A tryptophan just inside the N terminus is the most distinctive residue of this site, sitting on a loop beside a charged helical surface. The target is a DUF982 domain-containing protein from Afipia, and the binder is an antibody Fv. All structures and binding outcomes here come from computation, not measurement.

Target: MPWNSRFIKPIVPAKGRPIATLKDALDYISALPPSEQSAITQEIADAVEMAARGSGPLRPTEACMVRLVHGPIAIADEAPAEQPVTVRRGRPS

Starting Fv: VH: EVQLVESGGGLVQPGGSLRLSCAASGYALSLFAINWVRQAPGKGLEWVGWIRTSDGSTTYAADFKRRFTFSLDTSKSTAYLQMNSLRAEDTAVYYCAKSWNFRSGSQTPFQVWGQGTLVTVSS VL: DIQLTQSPSSLSASVGDRVTITCSASQDIDDYLNWYQQKPGKAPKVLIYFTDRLQSGVPSRFSGSGSGTDFTLTISSLQPEDFATYYCQQGDSSPSTFGQGTKVEIK

Modelled complex:
Amino acid sequence: MPWNSRFIKPIVPAKGRPIATLKDALDYISALPPSEQSAITQEIADAVEMAARGSGPLRPTEACMVRLVHGPIAIADEAPAEQPVTVRRGRPS
Amino acid sequence: EVQLVESGGGLVQPGGSLRLSCAASGYALSLFAINWVRQAPGKGLEWVGWIRTSDGSTTYAADFKRRFTFSLDTSKSTAYLQMNSLRAEDTAVYYCAKSWNFRSGSQTPFQVWGQGTLVTVSS
Amino acid sequence: DIQLTQSPSSLSASVGDRVTITCSASQDIDDYLNWYQQKPGKAPKVLIYFTDRLQSGVPSRFSGSGSGTDFTLTISSLQPEDFATYYCQQGDSSPSTFGQGTKVEIK
């Protein structure tokens, strides 16, 4: 089952299901909001499909998916607005 | 999330023309395709072709290449199906549906569909 | 063009029955086989894609299997809401094609 080919270990995004297979990877890409979609997103989707067909390399595709999920683009929207401000003055001790 | 709504169906005489619209909410510069699929009354599903939203590239099933044309108006987030030289056998409900189309020519399933618009070709 | 042939064209079954629908492709389509359910007056909806992946929100009584040219949709315990027509569809090659459909009637 080419689309059921598995990564060495699941890629765990900040939200959503773990990405364990090529099929999971495509589901993740397809669910990205329009603001996060780009020409690079299409290139990764094509690489995932080529790997599923056995025509492209699985491990480099896995690395691309790790960068997509955990890279600066994927992480940047998660942090800025909700960064907690820790009040460090007056800490009782 | 993309939502799709077709419009523009109606009654038309054989040899006539009609333009269908597929309005997409959530439309983006993403690389998904708008597919057109039709269903004659009491019959099965027939793929007509697709247009890619990012660059306007198209593919048509052979029976429709000469008579049907897809286009986009990205400012209105709308895909169009122009139908010319209509025949009685073109009578069908026409759906638009979203897929990802790979560079290889293969595609994902049609996971988002509109409600359909009826085209009736009758004298 | 890739022809998909579904069997049977129609069936009647009782609530609780195991239902099996087959789809045969005229050439190898790897696992690019999808299953749709269509109820009267409604657009189709995907049930299973890439042979065996259940679409989110679809009950687990639906399952898919197969590879290459021979594929199966199974409903393990038919429910009244499963009255519908079922279509297979291949996304391997252009033009994308559908099977002729299988109408499931519940008695």

H: and L: mark the heavy and light chains, each numbered sequentially. Unprefixed residues belong to the target.

## Mutant 1

H:F102E + H:R103H + L:D31Y. H:Phe102 packs against Leu26, Ala45 and Glu49, and H:Arg103 forms a salt bridge with Asp46. L:Asp31 lies along the first three target residues, hydrogen bonding to the Trp3 backbone.

This sequence is predicted to bind much more loosely than the start, with no reliable pose. Putting a carboxylate near Glu49 while removing the Asp46 charge partner is a plausible cause.

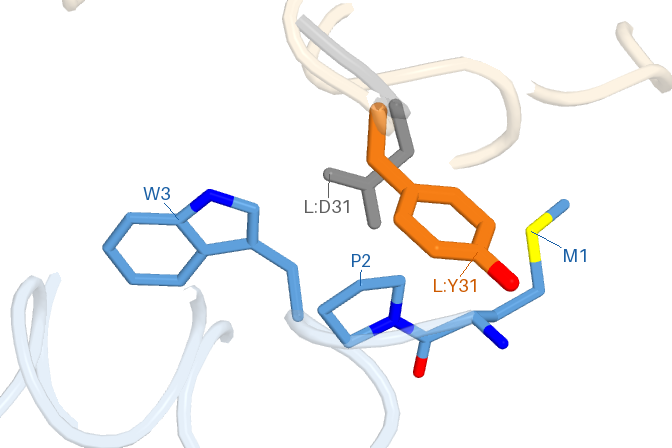
L:D31Y overlaid on the earlier pose near Met1, Pro2 and Trp3, with the old side chain gray, the new one orange and target residues blue. Each close-up shows one of several predicted models, with close polar atoms joined by dashes; the text follows the consensus of the predictions, so the two can differ.

## Mutant 2

H:N101Y + H:R103S + L:D31R. H:Asn101 only grazes Gln42, while the other two hold Asp46 and the N terminus.

Predicted binding drops sharply, and no trustworthy pose emerges. Serine cannot supply the salt bridge, though either accompanying replacement could also hurt.

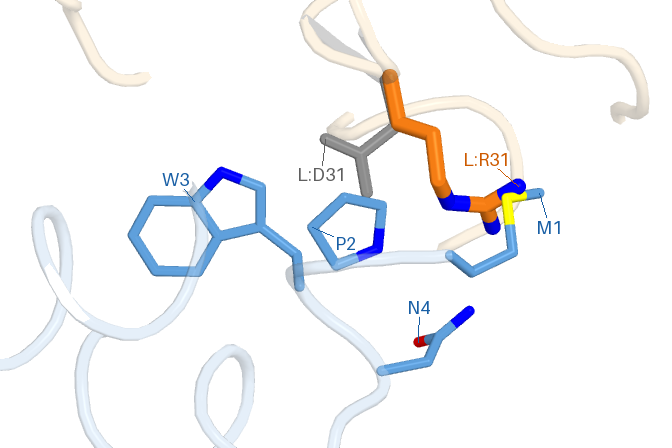
L:D31R overlaid on the earlier pose beside Met1, Pro2, Trp3 and Asn4.

## Mutant 3

H:L31F + H:N101L + L:D31E. H:Leu31 packs against Gln42, H:Asn101 brushes it, and L:Asp31 bonds to the Trp3 backbone.

The modelled interaction is roughly preserved, so the start stays. H:Phe31 reaches Gln37 and Ser38, and H:Leu101 makes a backbone hydrogen bond to Gln42. L:Glu31 keeps the Trp3 bond, suggesting that either acid fits.

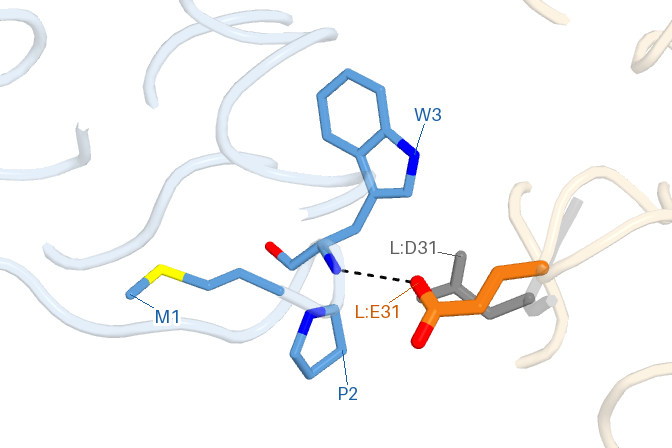
L:D31E beside Met1, Pro2 and Trp3.

## Mutant 4

L:Y32G + L:D52L. L:Tyr32 hydrogen bonds to Trp3, Glu49 and Arg53. L:Asp52 bonds to Asn4 and pairs with Lys23.

The pair produces far weaker predicted binding and no dependable pose. Glycine probably removes a link between loop and helix, while leucine cannot replace the aspartate's polar contacts.

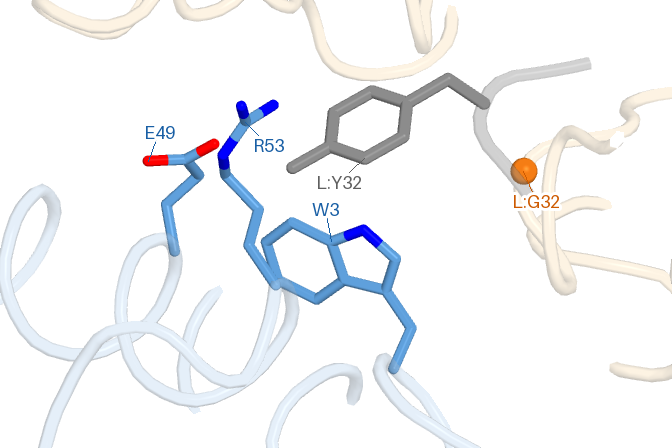
L:Y32G with Trp3, Glu49 and Arg53.

## Mutant 5

L:Y32K + L:T51L + L:R53Y. Besides the tyrosine, this changes L:Thr51, which touches Met1, and L:Arg53, which pairs with Asp24 and Asp27 but sits near the positive Arg17 and Lys23.

The expected effect on affinity is detrimental. L:Lys32 merely skims Ala52 and Arg53, L:Leu51 has no stable contact, and L:Tyr53 rests on Lys23. Neighbouring bonds to Trp3 and Asn4 disappear, suggesting a looser hold on the N terminus.

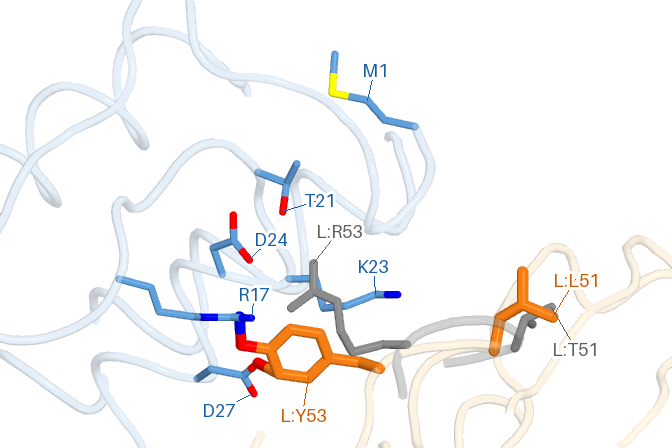
L:R53Y and L:T51L with Met1, Arg17, Lys23, Asp24 and Asp27.

## Mutant 6

H:T108G + L:R53S. H:Thr108, in CDR-H3, has no lasting target contact. L:Arg53 faces that mixed patch of charges.

This sequence is predicted to bind more tightly and becomes the best design so far. The pose shifts, L:Ser53 hydrogen bonds to Lys23, and H:Ser106 loses its Glu49 bond. Relief of repulsion may outweigh the lost salt bridges, but H:Gly108, still out of contact, could contribute by reshaping the loop.

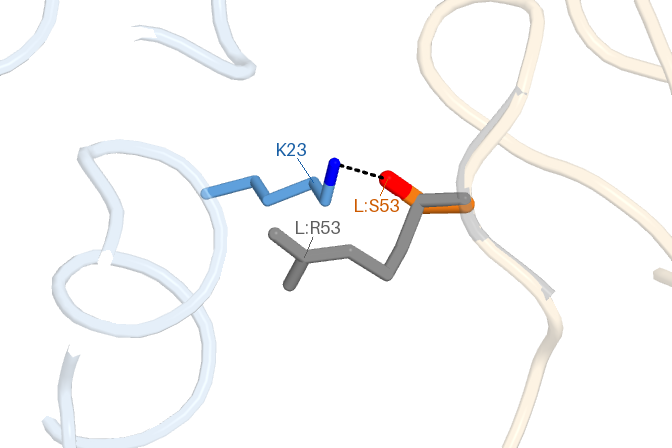
L:R53S beside Lys23, with the old binder overlaid on the new pose.

## Mutant 7

H:W100F + L:Y49Q + L:D52T. H:Trp100 covers Leu26, Ile29, Ser30, Gln42 and Ala45. The framework residue L:Tyr49 bonds to Asp27, and L:Asp52 to Asn4.

Predicted binding goes up, making this the best design so far, with all three replacements carried forward. H:Phe100 keeps just the hydrophobic Leu26, Ile29 and Ala45, which may be a neater fit. L:Gln49 takes over from L:Ser53 in bonding to Lys23, L:Thr52 holds Asn4, and H:Ser106 regains Glu49. The credit cannot be divided.

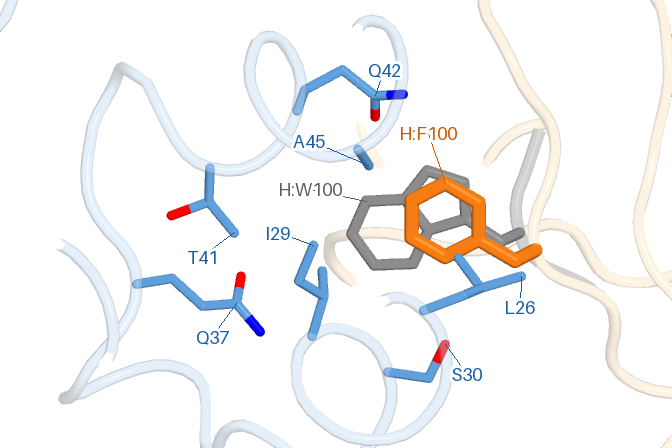
H:W100F among Leu26, Ile29, Ser30, Gln42 and Ala45.

## Mutant 8

H:A28N + H:F102D + L:D92Y. H:Ala28 touches Pro34, H:Phe102 nestles among Trp3, Leu26, Ala45 and Glu49, and L:Asp92 pairs with Arg53.

The modelled interaction is greatly weakened, leaving no credible pose. As in mutant 1, an acid likely suits this greasy spot beside Glu49 poorly, and a salt bridge partner is removed too.

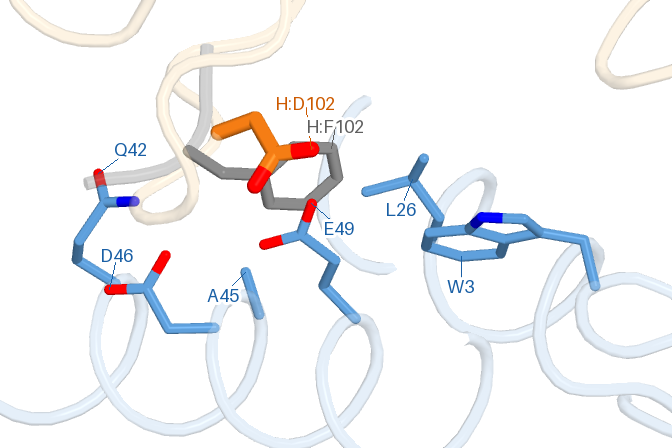
H:F102D overlaid on the earlier pose near Trp3, Leu26, Ala45 and Glu49.

## Mutant 9

H:S106Q + L:Y32R. Both original residues hydrogen bond to Glu49, and the tyrosine also bonds to Trp3 and Arg53.

The result is much weaker predicted binding. H:Gln106 hardly reaches Glu49, and L:Arg32 brings positive charge against Arg53. Repulsion and the loss of both Glu49 bonds are likely causes.

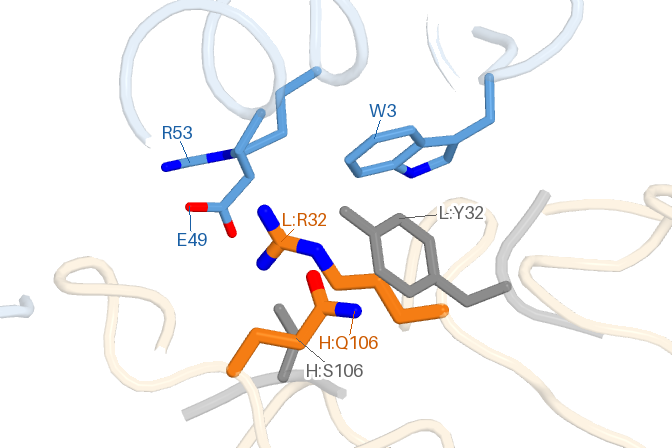
L:Y32R and H:S106Q with Trp3, Glu49 and Arg53.

## Mutant 10

H:K98L + H:F100M + H:S104K. H:Lys98 makes no steady contact, H:Phe100 sits on the hydrophobic patch, and H:Ser104 bonds to Glu49.

The expected effect on affinity is strongly detrimental. H:Met100 touches Leu26 and Ser30 but gives up Ile29 and Ala45. H:Lys104 just brushes Met50 instead of pairing with Glu49, perhaps because it is too long. H:Leu98 remains out of contact.

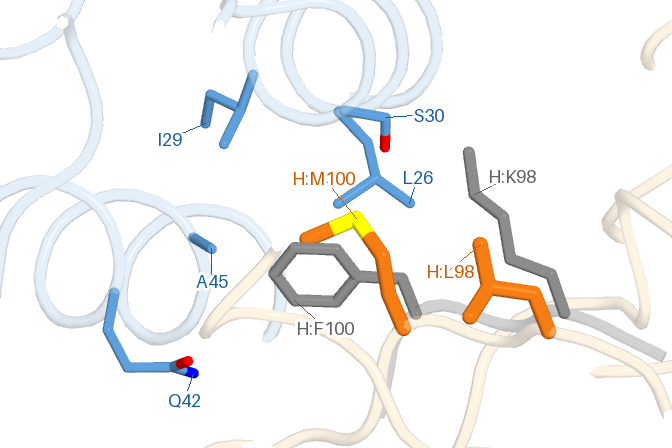
H:F100M and H:K98L with Leu26, Ile29, Ser30 and Ala45.

## Mutant 11

H:A28T + H:R103E. H:Ala28 rests on Pro34, while H:Arg103 packs against Gln42 and grips Asp46 through both backbone and side chain.

This sequence is predicted to bind far more loosely. H:Thr28 keeps Pro34, and H:Glu103 keeps the backbone bond but sets acid against acid at Asp46. That charge reversal is the likelier cause.

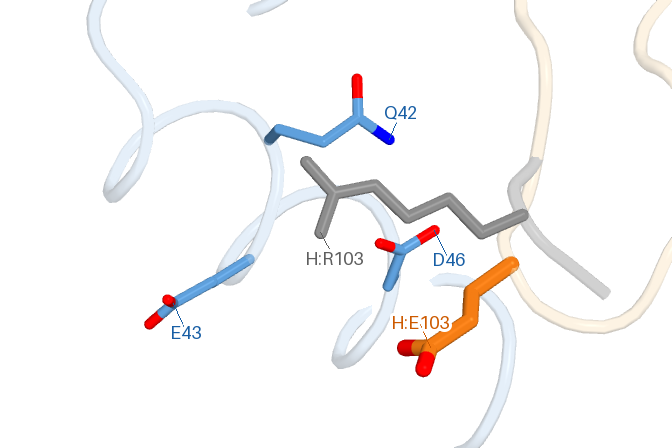
H:R103E with Gln42, Glu43 and Asp46.

## Mutant 12

H:Q111F + L:T52D. H:Gln111 grazes Lys23, and L:Thr52 hydrogen bonds to Asn4.

Predicted binding goes down steeply. H:Phe111 finds no steady partner, L:Asp52 scarcely meets Asn4, and H:Phe100 slips off Ala45. Since aspartate bonded to Asn4 in earlier designs, the contacts do not fully explain so large a drop.

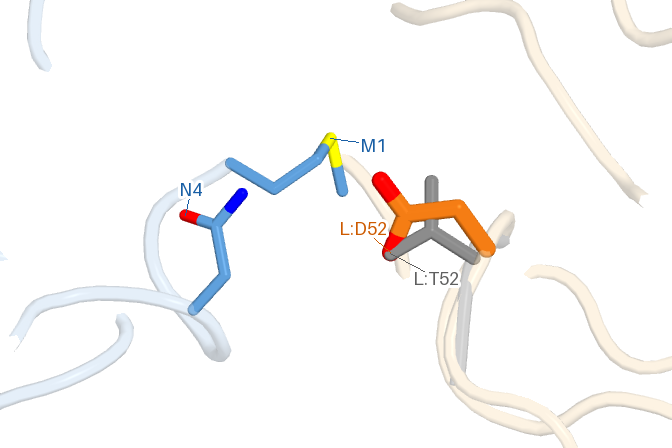
L:T52D near Met1 and Asn4, with the old binder overlaid on the new pose.

## Mutant 13

H:L31R + H:S104D. H:Leu31 now packs against Gln37, Thr41 and Gln42, and H:Ser104 bonds to Glu49.

The computed interaction is severely weakened, without a convincing pose. Aspartate probably repels Glu49, though the long, charged arginine may also fit badly.

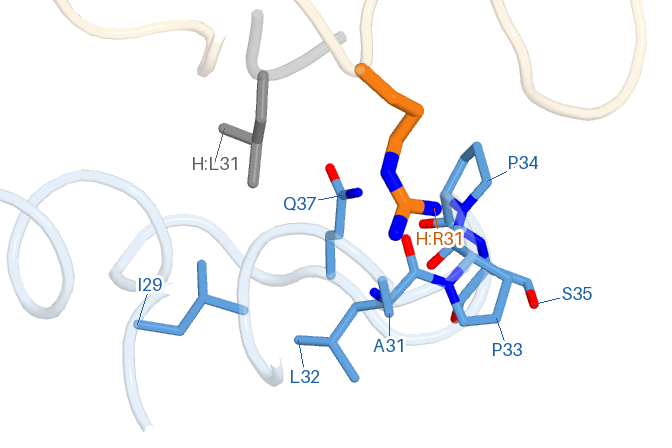
H:L31R overlaid on the earlier pose near Ile29, Pro34 and Gln37.

## Mutant 14

H:R103E + L:Y32G. The arginine holds Asp46, and the tyrosine spans Trp3, Glu49 and Arg53.

Together they produce far weaker predicted binding and no reliable pose. This fits mutants 4 and 11, and probably reflects losing an anchor on each chain.

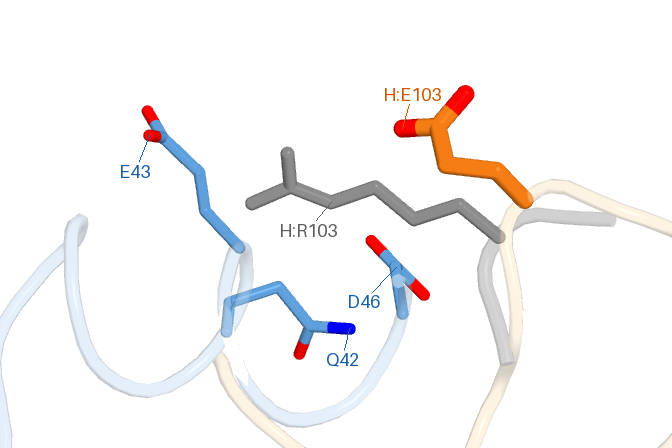
H:R103E beside Gln42, Glu43 and Asp46.

## Mutant 15

H:S30L + H:F100W + L:D31V. H:Ser30 bonds to Gln37, H:Phe100 covers the hydrophobic patch, and L:Asp31 bonds to the Trp3 backbone.

The expected effect on affinity is very unfavorable. H:Trp100 keeps the patch and adds Ser30, but H:Leu30 and L:Val31 make only glancing contacts, and L:Tyr32 lets go of Trp3. Tryptophan served in earlier designs, so the lost polar contacts are the stronger suspects.

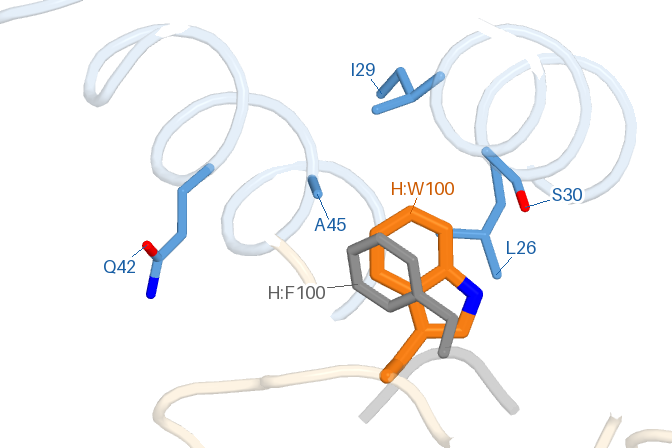
H:F100W with Leu26, Ile29, Ser30 and Ala45.

## Mutant 16

H:L31D + L:D30N. H:Leu31 lies against Gln37, Thr41 and Gln42, and L:Asp30 forms a salt bridge with Arg53.

This sequence is predicted to bind more loosely. H:Asp31 bonds to the Ala39 backbone in a shifted pose, H:Phe100 leaves Leu26, and L:Asn30 only brushes Trp3. The new contacts apparently cannot repay the lost packing and charge pair.

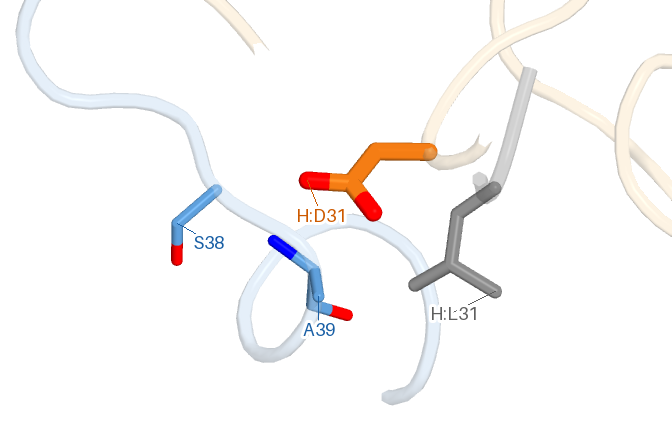
H:L31D near Ser38 and Ala39, with the old binder overlaid on the new pose.

## Mutant 17

L:D31F + L:Y32F + L:Q49Y. L:Asp31 and L:Tyr32 both hydrogen bond to Trp3, the tyrosine also to Glu49 and Arg53. L:Gln49 bonds to Lys23.

Predicted binding falls a long way. L:Phe31 moves onto Met1 and Pro2, and L:Tyr49 bonds to Asp27. L:Phe32 keeps the tyrosine's packing but none of its hydrogen bonds, suggesting that rings alone are not enough here.

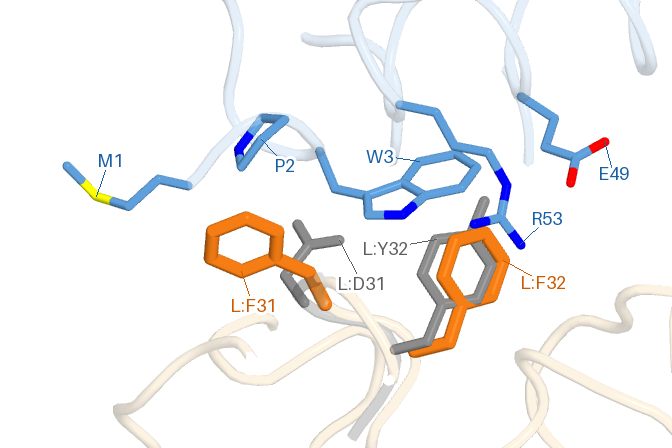
L:Y32F and L:D31F with Met1, Pro2, Trp3, Glu49 and Arg53.

## Mutant 18

H:L31F + L:Q49Y. The leucine contacts Gln37, Thr41 and Gln42, and the glutamine bonds to Lys23.

The modelled interaction is about preserved, and the best design so far stays. H:Phe31 packs on Gln37 and Ser38, with a backbone bond to Gln37, while L:Tyr49 again reaches Asp27. Both seem tolerated, which points to the two phenylalanines as the trouble in mutant 17.

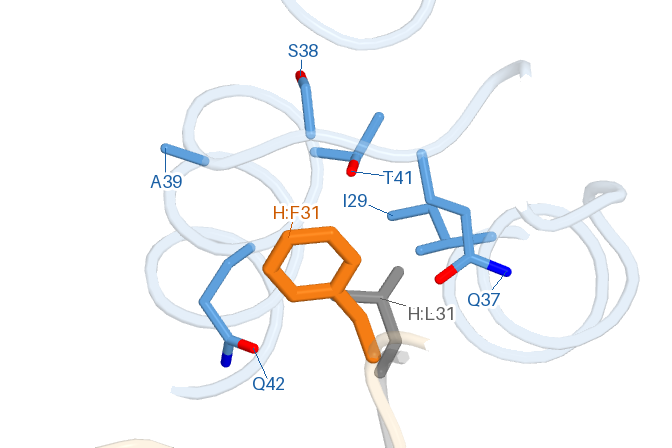
H:L31F with Gln37, Ser38, Thr41 and Gln42.

## What the target wants

The best overall is mutant 7, carrying H:W100F + H:T108G + L:Y49Q + L:D52T + L:R53S. It has a confidently modelled interface and is predicted to bind far better than the start.

Final Fv: VH: EVQLVESGGGLVQPGGSLRLSCAASGYALSLFAINWVRQAPGKGLEWVGWIRTSDGSTTYAADFKRRFTFSLDTSKSTAYLQMNSLRAEDTAVYYCAKSFNFRSGSQGPFQVWGQGTLVTVSS VL: DIQLTQSPSSLSASVGDRVTITCSASQDIDDYLNWYQQKPGKAPKVLIQFTTSLQSGVPSRFSGSGSGTDFTLTISSLQPEDFATYYCQQGDSSPSTFGQGTKVEIK

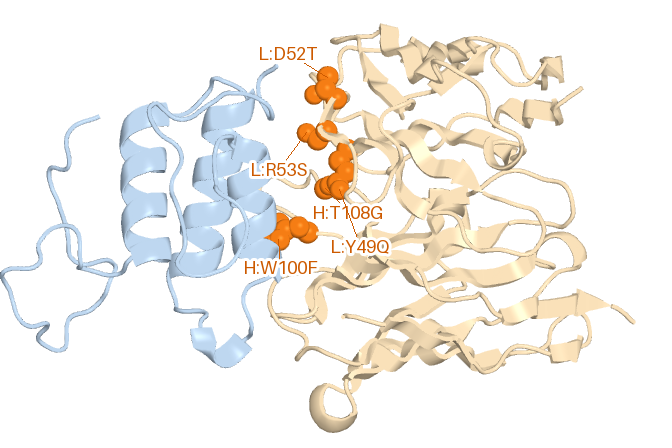
The final complex, with the target pale blue, the binder pale orange and side chains that differ from the start as orange spheres.

No replacement was tested alone, so each preference is an inference. The predictions favor aromatic rings at H:100 and H:102 over Leu26, Ile29 and Ala45, arginine at H:103 for Asp46, and serines at H:104 and H:106 for Glu49. On the light chain, they favor tyrosine at L:32 to link Trp3, Glu49 and Arg53, an acid at L:31 for the Trp3 backbone, and aspartates at L:30 and L:92 for Arg53.

Around Asn4 and Lys23, the predictions lean toward small, neutral, polar residues at L:52 and L:53. There is some latitude at H:31 (leucine or phenylalanine) and L:49 (glutamine or tyrosine). They disfavor acids facing Asp46 or Glu49, positive charge at L:32, and swapping the hydrogen bonds around Trp3 for purely hydrophobic contact.